# A nanobody interface on a TIGR03085 family protein

## The starting design and its site

The starting design is a 124-residue nanobody that lies across several helices and adjoining loops of its target, a TIGR03085 family protein from Nocardioides. Every structure and binding effect described here is computed, not measured.

Target sequence: MPTTFPTLARAERSALADLAVAVGPDAPTLCGGWTVKDLVVHLLVRERNPLAQAGELLPPLSPLTERATERWGRADLPLLADQLRRPFLTWAAIGPVDRLVNTVELFVHHEDVRRAQPDWAPRDLPDAAEDELWRLFKPVAVMATRKVGAPLVAVDARNGRRIVLRRGDGPAVVTGRPQELVLRLLGRDQVHDVDVSGPDLAVRRFQIATLGL

Starting nanobody: EVQLLESGGGEVQPGGSLRLSCAASGFTLSDYSLSWYRQAPGKQREWVSYISLEGSTKYAESVKGRFTISRDNAKNTLYLQMSSLRAEDTAVYYCAKRNHSPILSADQNRRYVWGQGTLVTVKP

Structure prediction before any mutation:
């Protein structure tokens, strides 16, 4: 049976909204300095305010993003979470790349909340969800690792499948479950069972590189 | 280039007062909500105060009634007026502005623009 992008995104959206309410608006996230409320507001601005969303990419439009952020930030978290639970077609989500980024963003931000809480543990995601993350993985990971100064390969630890992220001889090889690989390659250090192997120079260049979109 | 530069720190006796300034360049200060943070030696950076686009203010419980955040849009400058200072207020004080770079960017620590900080020392 085909697994679609809306199914993973819907599950992660609902779980993130529930978790946000449970931990509260002032709880930390892995997103440097953002509280849970800041993160939920960010997602709502991205989905509901197309011109404000453009300010994330185009600095002269940044004041529009700030205004939208302030408007959404006036609401209490339970109301914001209720809005987040309701999927919304954004103008930016019309293209396939934008949909891929949305699904990955929801997964990653759900983990950004989970892994910032005390005594967090990795989830035991079903293989279908891991496979969907693996399928969505390459375009996001190629962009996120663009500044790595060495050849780079990702390996799904479950089955040995591999994706070439940066071509060349003697790659650094990053091995783990897709959920962990997505987080690691987007610059999160709070990961479980991720191994980096290969020639020393390639490994070192990967380890010091600036990661993320 | 967006920059924030804090000044006005120094040594003061308990019960004394200081006024911190944060000069902004590269952006219009009135287009953003702004915050003050502080970091005591060996401690995590903690939030102190916030002023919204529309001028609404909020304060950490530890400083309510003693600190006042304000801004002068003509001078593009944020202020923190501190009074009734206590030893526990000793810290490096930073102003901060939200950076709206994409959340999945290469550097998670760039979600805020920070100044270099100004040291406030309240003598025991």
């Amino acid at each position: 049976m085909p697994t679609t992008f809306p199914t993973l995104a819907r599950a992660e959206r609902s779980a993130l909204a529930d978790l946000a309410v449970a931990v509260g608006p002032d709880a930390p996230t892995l997103c440097g300095g953002w509280t849970v409320k800041d993160l939920v507001v960010h997602l709502l601005v991205r989905e509901r305010n197309p011109l404000a969303q453009a300010g994330e990419l185009l600095p002269p439009l940044s004041p529009l993003t700030e205004r939208a952020t302030e408007r959404w930030g006036r609401a209490d978290l339970p109301l914001l979470a209720d809005q987040l639970r309701r999927p919304f077609l954004t103008w930016a989500a019309i293209g396939p790349v934008d949909r891929l980024v949305n699904t990955v963003e929801l997964f990653v931000h759900h983990e950004d909340v989970r892994r910032a809480q005390p005594d967090w543990a990795p989830r035991d995601l079903p293989d279908a969800a891991e496979d969907e993350l693996w399928r969505l993985f390459k375009p996001v990971a190629v962009m996120a690792t663009r500044k790595v100064g060495a050849p780079l390969v990702a390996v799904d630890a479950r089955n040995g499948r591999r994706i070439v992220l940066r071509r060349g001889d003697g790659p650094a090889v990053v091995t783990g479950r897709p959920q962990e690989l997505v987080l690691r390659l987007l610059g999160r250090d709070q990961v479980h069972d991720v191994d980096v192997s290969g020639p020393d120079l390639a490994v070192r260049r990967f380890q010091i590189a600036t990661l993320g979109l | 280039e967006v920059q924030l530069l804090e000044s006005g720190g120094g040594e003061v006796q308990p019960g004394g007062s200081l006024r911190l300034s944060c000069a902004a360049s590269g952006f219009t200060l009135s287009d953003y909500s702004l915050s003050w943070y502080r970091q005591a030696p060996g401690k995590q950076r903690e939030w102190v105060s916030y002023i919204s686009l529309e001028g609404s203010t909020k304060y950490a419980e530890s400083v309510k009634g003693r600190f006042t955040i304000s801004r002068d849009n003509a001078k593009n400058t944020l202020y923190l007026q501190m009074s009734s200072l206590r030893a526990e207020d000793t810290a490096v004080y930073y102003c901060a502005k939200r950076n709206h770079s994409p959340i999945l960017s290469a550097d998670q620590n760039r979600r805020y623009v920070w100044g270099q900080g100004t040291l406030v020392t309240v003598k025991p």

Residues are numbered sequentially along each chain, not by an antibody scheme. On one side of the site, the binder's Ser33 and Arg98 engage the target's helical Glu66 and Glu70, with other residues of all three complementarity-determining regions (CDRs) gathered around them. On the other, CDR3 reaches the target's loop from Cys31 to Trp34 and a patch around Val108, His109 and Leu213. Each mutant is made from, and compared with, the running best, initially this design.

## The acidic helix and the reach of CDR3

The first mutant combines S33Y in CDR1 with H100Y in CDR3. Binder Ser33 hydrogen-bonds to target Glu66 and Glu70, while binder His100 rests against target Thr65 and also bonds to Glu66. The predicted outcome is a loss of affinity. The mutant cannot be placed reliably on the target. Two tyrosines may crowd a closely fitted polar network, but neither can be blamed individually.

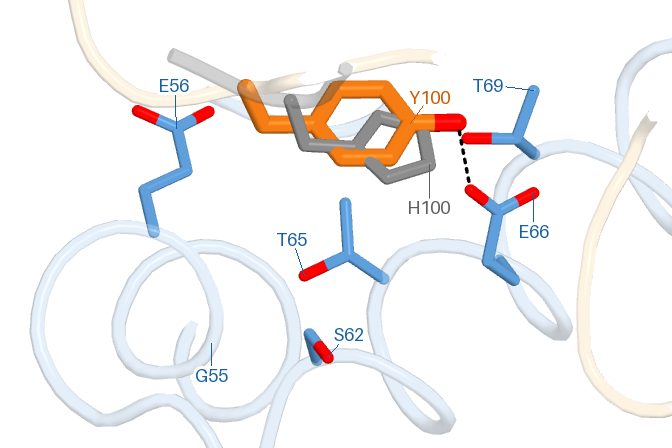
H100Y is shown with the old side chain in gray, the new one in orange and target residues, including Thr65, Glu66 and Thr69, in blue. Throughout, dashed lines are the polar contacts of just the one model drawn; the text goes by what most predictions agree on, which may be fewer bonds.

N109L replaces a CDR3 asparagine that only grazes target Gly32. Against the running best, its computed binding is worse. No dependable pose emerges, and so slight an original contact does not explain the loss.

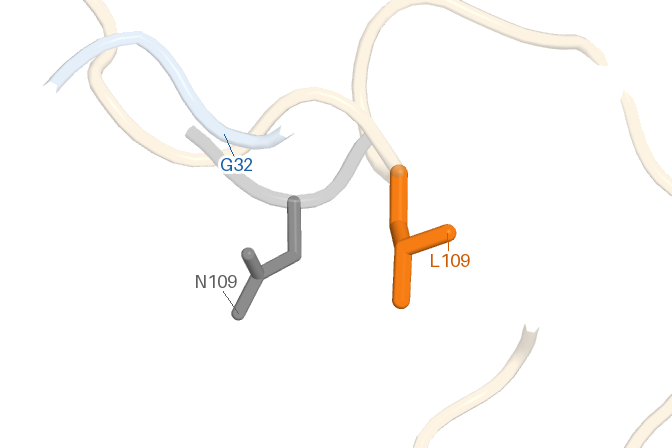
N109L appears beside target Gly32.

A106Q lengthens a CDR3 alanine in marginal contact with target Leu211 and Gly212. In predicted binding, this variant underperforms the running best, which is still the starting design. Its placement is uncertain, though one possibility is that the loop has too little room here for glutamine.

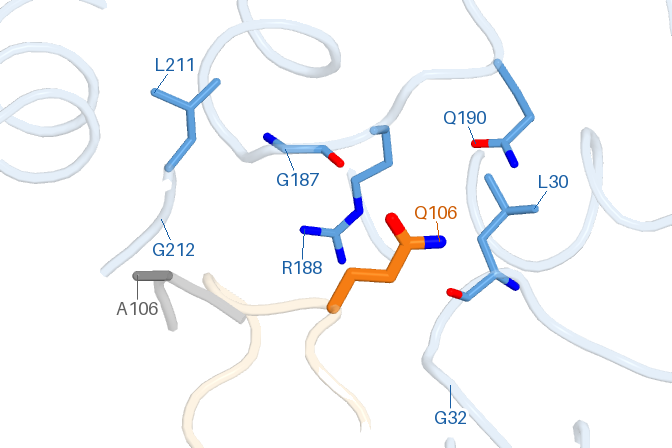
The A106Q mutant is laid onto the earlier design's pose, near target Gly32, Arg188, Leu211 and Gly212.

I103T puts a smaller, polar residue in place of a CDR3 isoleucine lying against target Cys31, Trp34, His42 and His109. The variant is predicted to be a better binder than the running best, and the change is carried forward. Thr103 gives up those contacts and merely brushes target Leu213. Its own contacts therefore do not explain the gain, which may come from the loop settling differently.

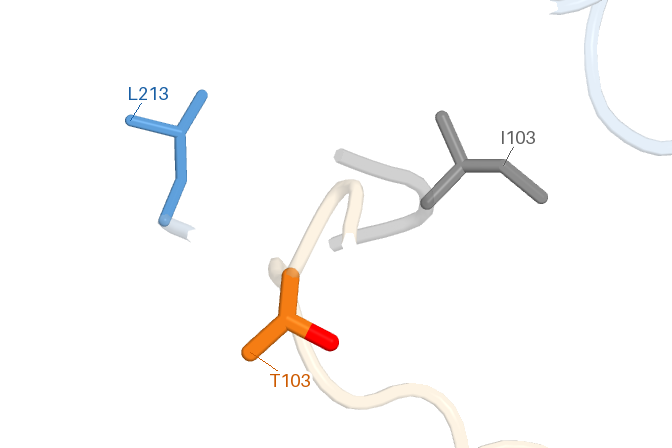
I103T is shown near target Leu213, with the old binder laid onto the new pose.

## The CDR1 edge and the target's Trp34 loop

The next mutant joins Y32T, P102G and R111N. In CDR1, Tyr32 hydrogen-bonds to target Ser62 and leans on Pro63 and Glu66. In CDR3, Pro102 meets target Glu56 and Leu57, and Arg111 lies against target Trp34. On this prediction, the three changes would make binding weaker, and they are dropped. The model finds no convincing pose. Smaller side chains probably sacrifice packing, and glycine may loosen a loop that proline restrained, but these effects cannot be separated.

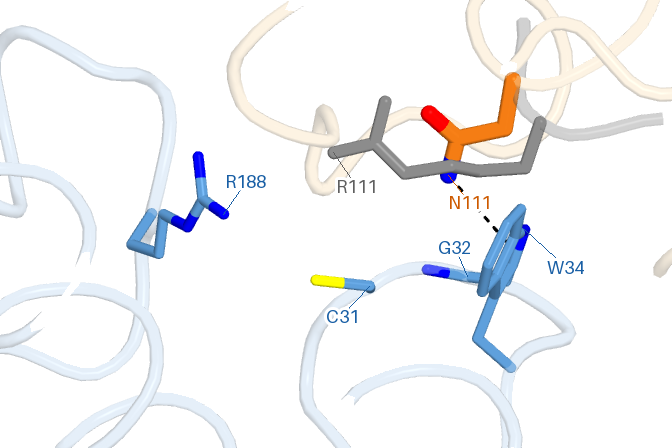
R111N is shown with target Cys31, Gly32, Trp34 and Arg188.

Y32F and Q108E are made together. The first removes the hydroxyl from the tyrosine that bonds to target Ser62, and the second puts a negative charge where CDR3 Gln108 touches target Gly32. The predicted result is a gain of affinity, and both changes are kept. Phe32 sits against target Ser62, Pro63 and Glu66, while Glu108 forms a salt bridge with target Arg188. The ring seems sufficient without its hydrogen bond, and the new charge pair may help, although neither change is tested alone.

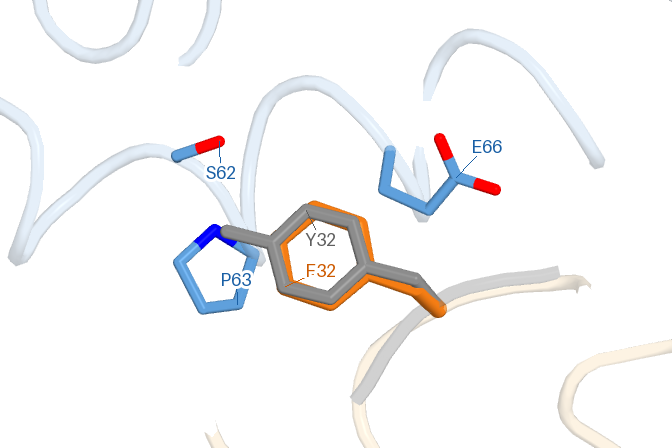
Y32F is shown against target Ser62, Pro63 and Glu66.

R111L replaces the binder arginine that now lies along target Gly33 and Trp34 and forms a salt bridge with Asp38. Relative to the running best, modelled binding is better, so the leucine stays. Leu111 nestles against target Cys31 and Trp34, suggesting that a compact hydrophobic group suits the cysteine and the indole ring better than a long charged one. The gain comes despite the lost salt bridge and a new approach of binder Arg110 to the target's similarly charged Arg146 and Lys147.

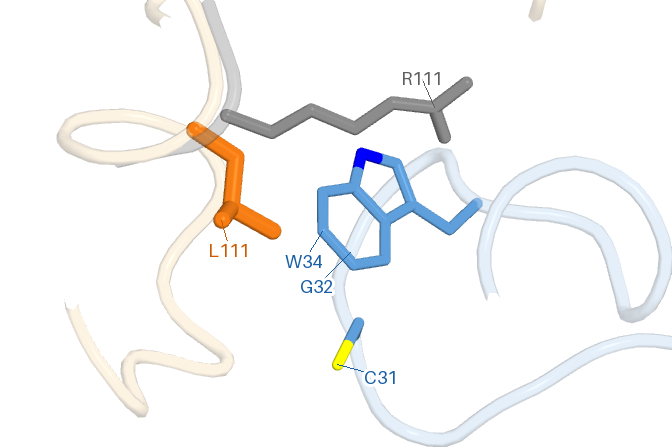
R111L appears with target Cys31, Gly32 and Trp34, the old binder being laid onto the new pose.

Y112L alters the neighbouring binder tyrosine, which covers target Gly33 and Trp34 and hydrogen-bonds to the Gly33 backbone. The variant's predicted binding falls far short of the running best. It has no trustworthy pose, but leucine offers neither a hydroxyl nor a flat ring, so hydrophobicity alone is probably not enough at this position.

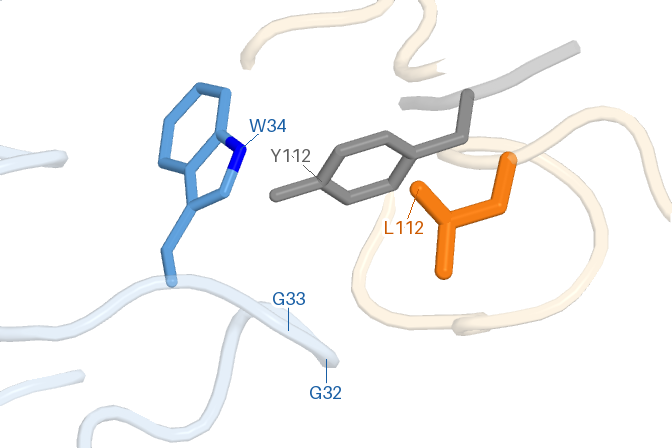
Y112L is shown beside target Gly32, Gly33 and Trp34.

## The CDR3 tip and the CDR2 rim

L104F enlarges a CDR3 leucine seated among target Glu105, His109, Leu186 and Leu213, its backbone hydrogen-bonded to Arg188. This variant is expected to be a worse binder than the running best, and leucine is retained. Phe104 keeps the backbone bond and reaches target Val101, Val104 and Val140, but leaves His109. Elsewhere, binder Arg98 trades its salt bridge with target Glu66 for one with Asp38. The larger ring may thus win its new contacts by shifting the nanobody away from a more favorable position.

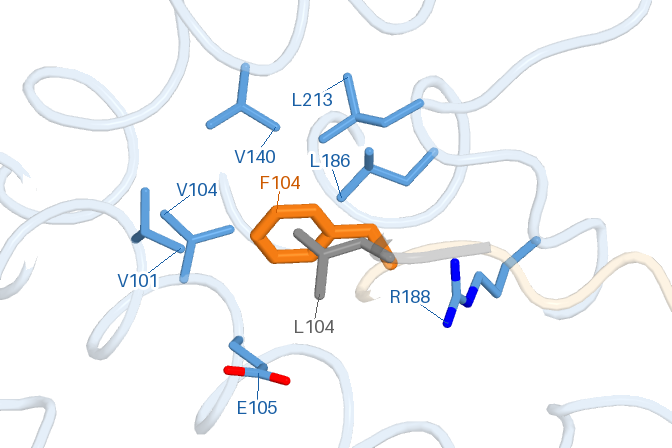
L104F is shown among target Val101, Val104, Glu105, Val140, Leu186, Arg188 and Leu213.

S52Y and E54D in CDR2 are combined with T103I, which restores the original CDR3 residue. Beforehand, Ser52 skims target Glu70, Glu54 forms a salt bridge with target Arg74, and Thr103 has only faint contact with target Arg46 and Leu213. By this prediction, the set would make binding stronger, and it becomes the running best.

Tyr52 now rests on target Glu70, whereas the shorter Asp54 hardly reaches Arg74. Ile103 does not resume its original packing, and instead its backbone hydrogen-bonds to target His42 and the Leu213 backbone. Since threonine was favored earlier, either the preference at 103 depends on its surroundings or the CDR2 changes supply the gain.

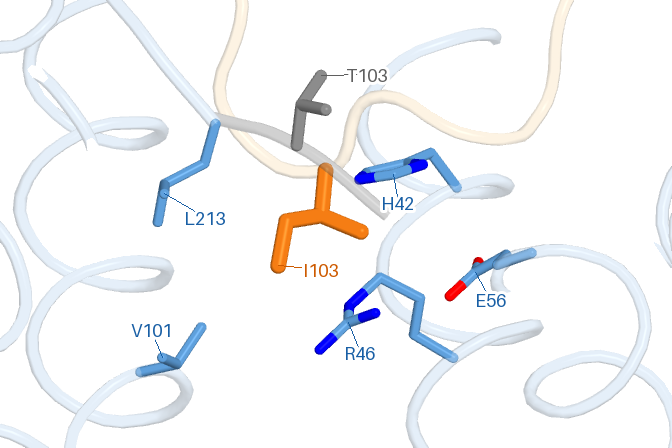
T103I is shown with target His42, Arg46, Glu56, Val101 and Leu213.

S101V changes a CDR3 serine lying just within reach of target Glu56. The predicted outcome is a large loss of affinity. Val101 touches that glutamate just as lightly, so the contacts offer no explanation. A branched, nonpolar side chain may disturb the loop's own shape.

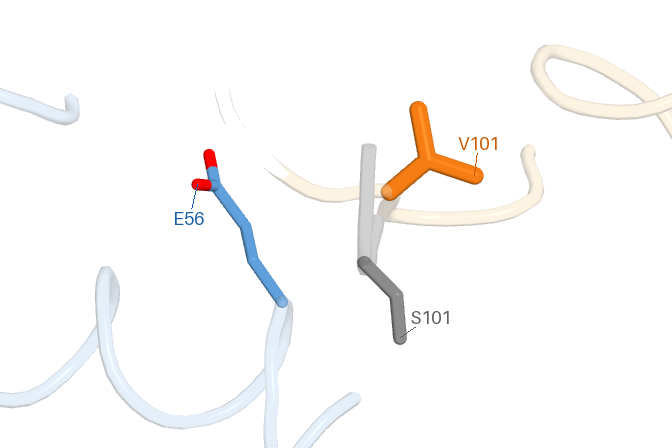
S101V appears next to target Glu56.

L104D puts a carboxylate where the binder's leucine contacts target Glu105, Val108, His109, Leu186 and Leu213, with backbone hydrogen bonds to Arg188 and Leu213. Compared with the running best, computed binding is far worse. Asp104 touches only target Gly212 and Leu213, and both backbone bonds are gone. A negative charge is probably costly to bury among hydrophobic residues, especially beside target Glu105.

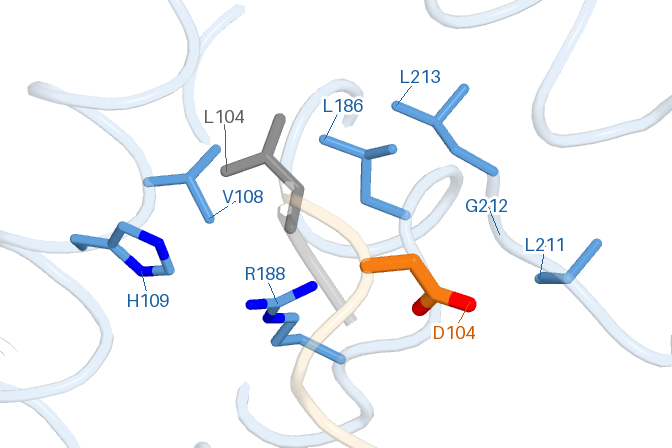
L104D is shown with target Val108, His109, Leu186, Arg188, Gly212 and Leu213.

Y50L, Y52L and L104A shrink three binder side chains at once. Tyr50 lightly touches target Glu66 and Glu70, Tyr52 lies on Glu70, and Leu104 occupies the pocket just described. In modelled binding, the mutant trails the running best, and none of its changes is kept. Leu50 makes no lasting contact, Leu52 still meets Glu70, and Ala104 moves to target Cys31 and Trp34, with backbone bonds to His109 and Arg188. Binder Ser33 also loses its hydrogen bond to Glu70. An underfilled pocket is a plausible cause, though the lost rings could matter too.

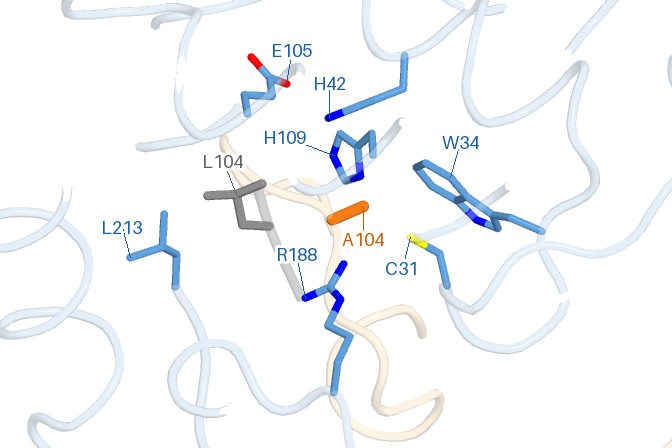
L104A is shown with target Cys31, Trp34, His109, Arg188 and Leu213.

## Around target Glu66 and Glu70

L53H replaces a CDR2 leucine that spans target Glu66, Arg67 and Glu70 and bonds to Glu70 through its backbone. The variant is predicted to be a far worse binder than the running best. His53 keeps that bond and adds another to Glu70, but loses contact with Glu66, while binder Lys58 comes near the like charge of target Lys37. Leucine probably fits the nonpolar stems of the helix's charged side chains in a way that an extra hydrogen bond cannot replace.

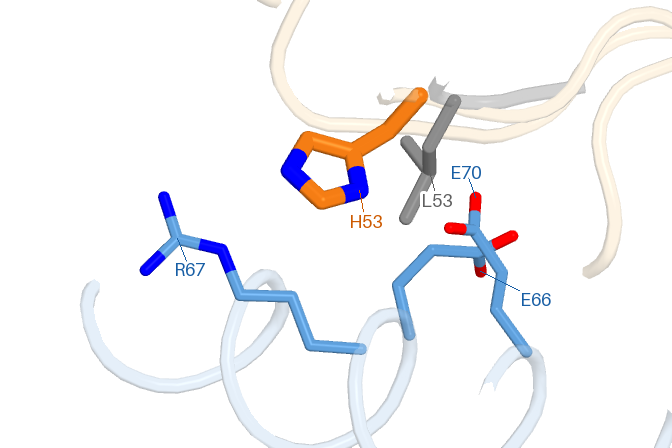
L53H is shown against target Glu66, Arg67 and Glu70.

R98S removes the CDR3 arginine that forms salt bridges with both target Glu66 and Glu70. On this prediction, the change would make binding much weaker. Ser98 has no persistent contact with the target, and binder Phe32 slips off target Pro63. New contacts from binder His100 to target Thr69 and from binder Arg110 to the target's Leu213 backbone do not compensate. Serine apparently lacks both the reach and the charge to hold the acidic pair.

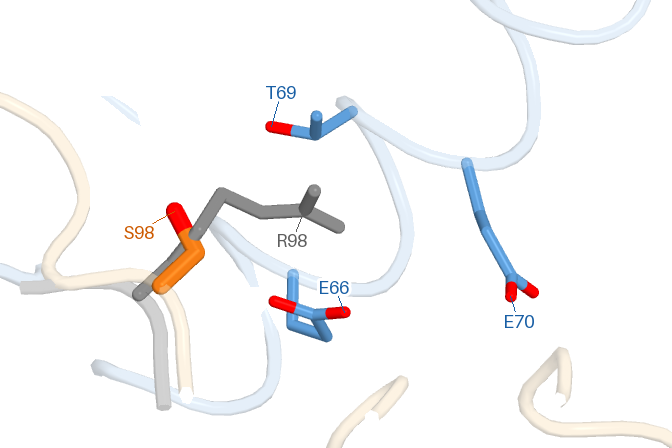
R98S is shown with target Glu66, Thr69 and Glu70.

## The interface as a whole

The best design overall is the mutant that introduces S52Y, E54D and T103I, and its predicted binding is far better than that of the start. It differs from the start by Y32F, S52Y, E54D, Q108E and R111L, and its interface is modelled with confidence.

Final nanobody: EVQLLESGGGEVQPGGSLRLSCAASGFTLSDFSLSWYRQAPGKQREWVSYIYLDGSTKYAESVKGRFTISRDNAKNTLYLQMSSLRAEDTAVYYCAKRNHSPILSADENRLYVWGQGTLVTVKP

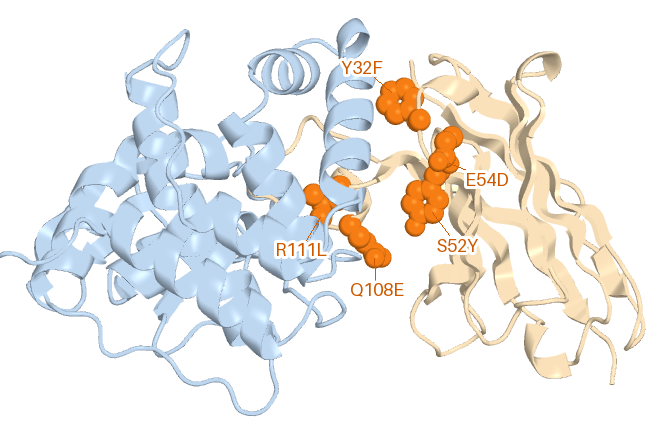
The whole final complex is shown with the target in pale blue, the binder in pale orange and the side chains that differ from the start as orange spheres.

At the target's Glu66 and Glu70, the predictions favor a long, positive arginine at binder position 98 and a nonpolar leucine at 53. The binder's hydrogen-bonding Ser33 and His100 and aromatic rings at 32 and 52 accompany them, although the evidence for these comes only from combined changes. At the target's Trp34 loop, the preference is for leucine at binder position 111 and tyrosine at 112. In the pocket lined by target Val108, Leu186 and Leu213, it is for a medium-sized hydrophobic residue, binder Leu104, supported by backbone hydrogen bonds from positions 103 and 104. The case for binder Glu108 is less certain, because its salt bridge is absent from the final model.

The predictions argue against a large ring or a negative charge at binder position 104, histidine at 53, and giving up the charge at 98 or the tyrosine at 112. They also favor leaving the binder's Ser101, Ala106 and Asn109 in place: each has little contact with the target when changed, yet the bulkier or more hydrophobic replacement tried at each lowers predicted binding.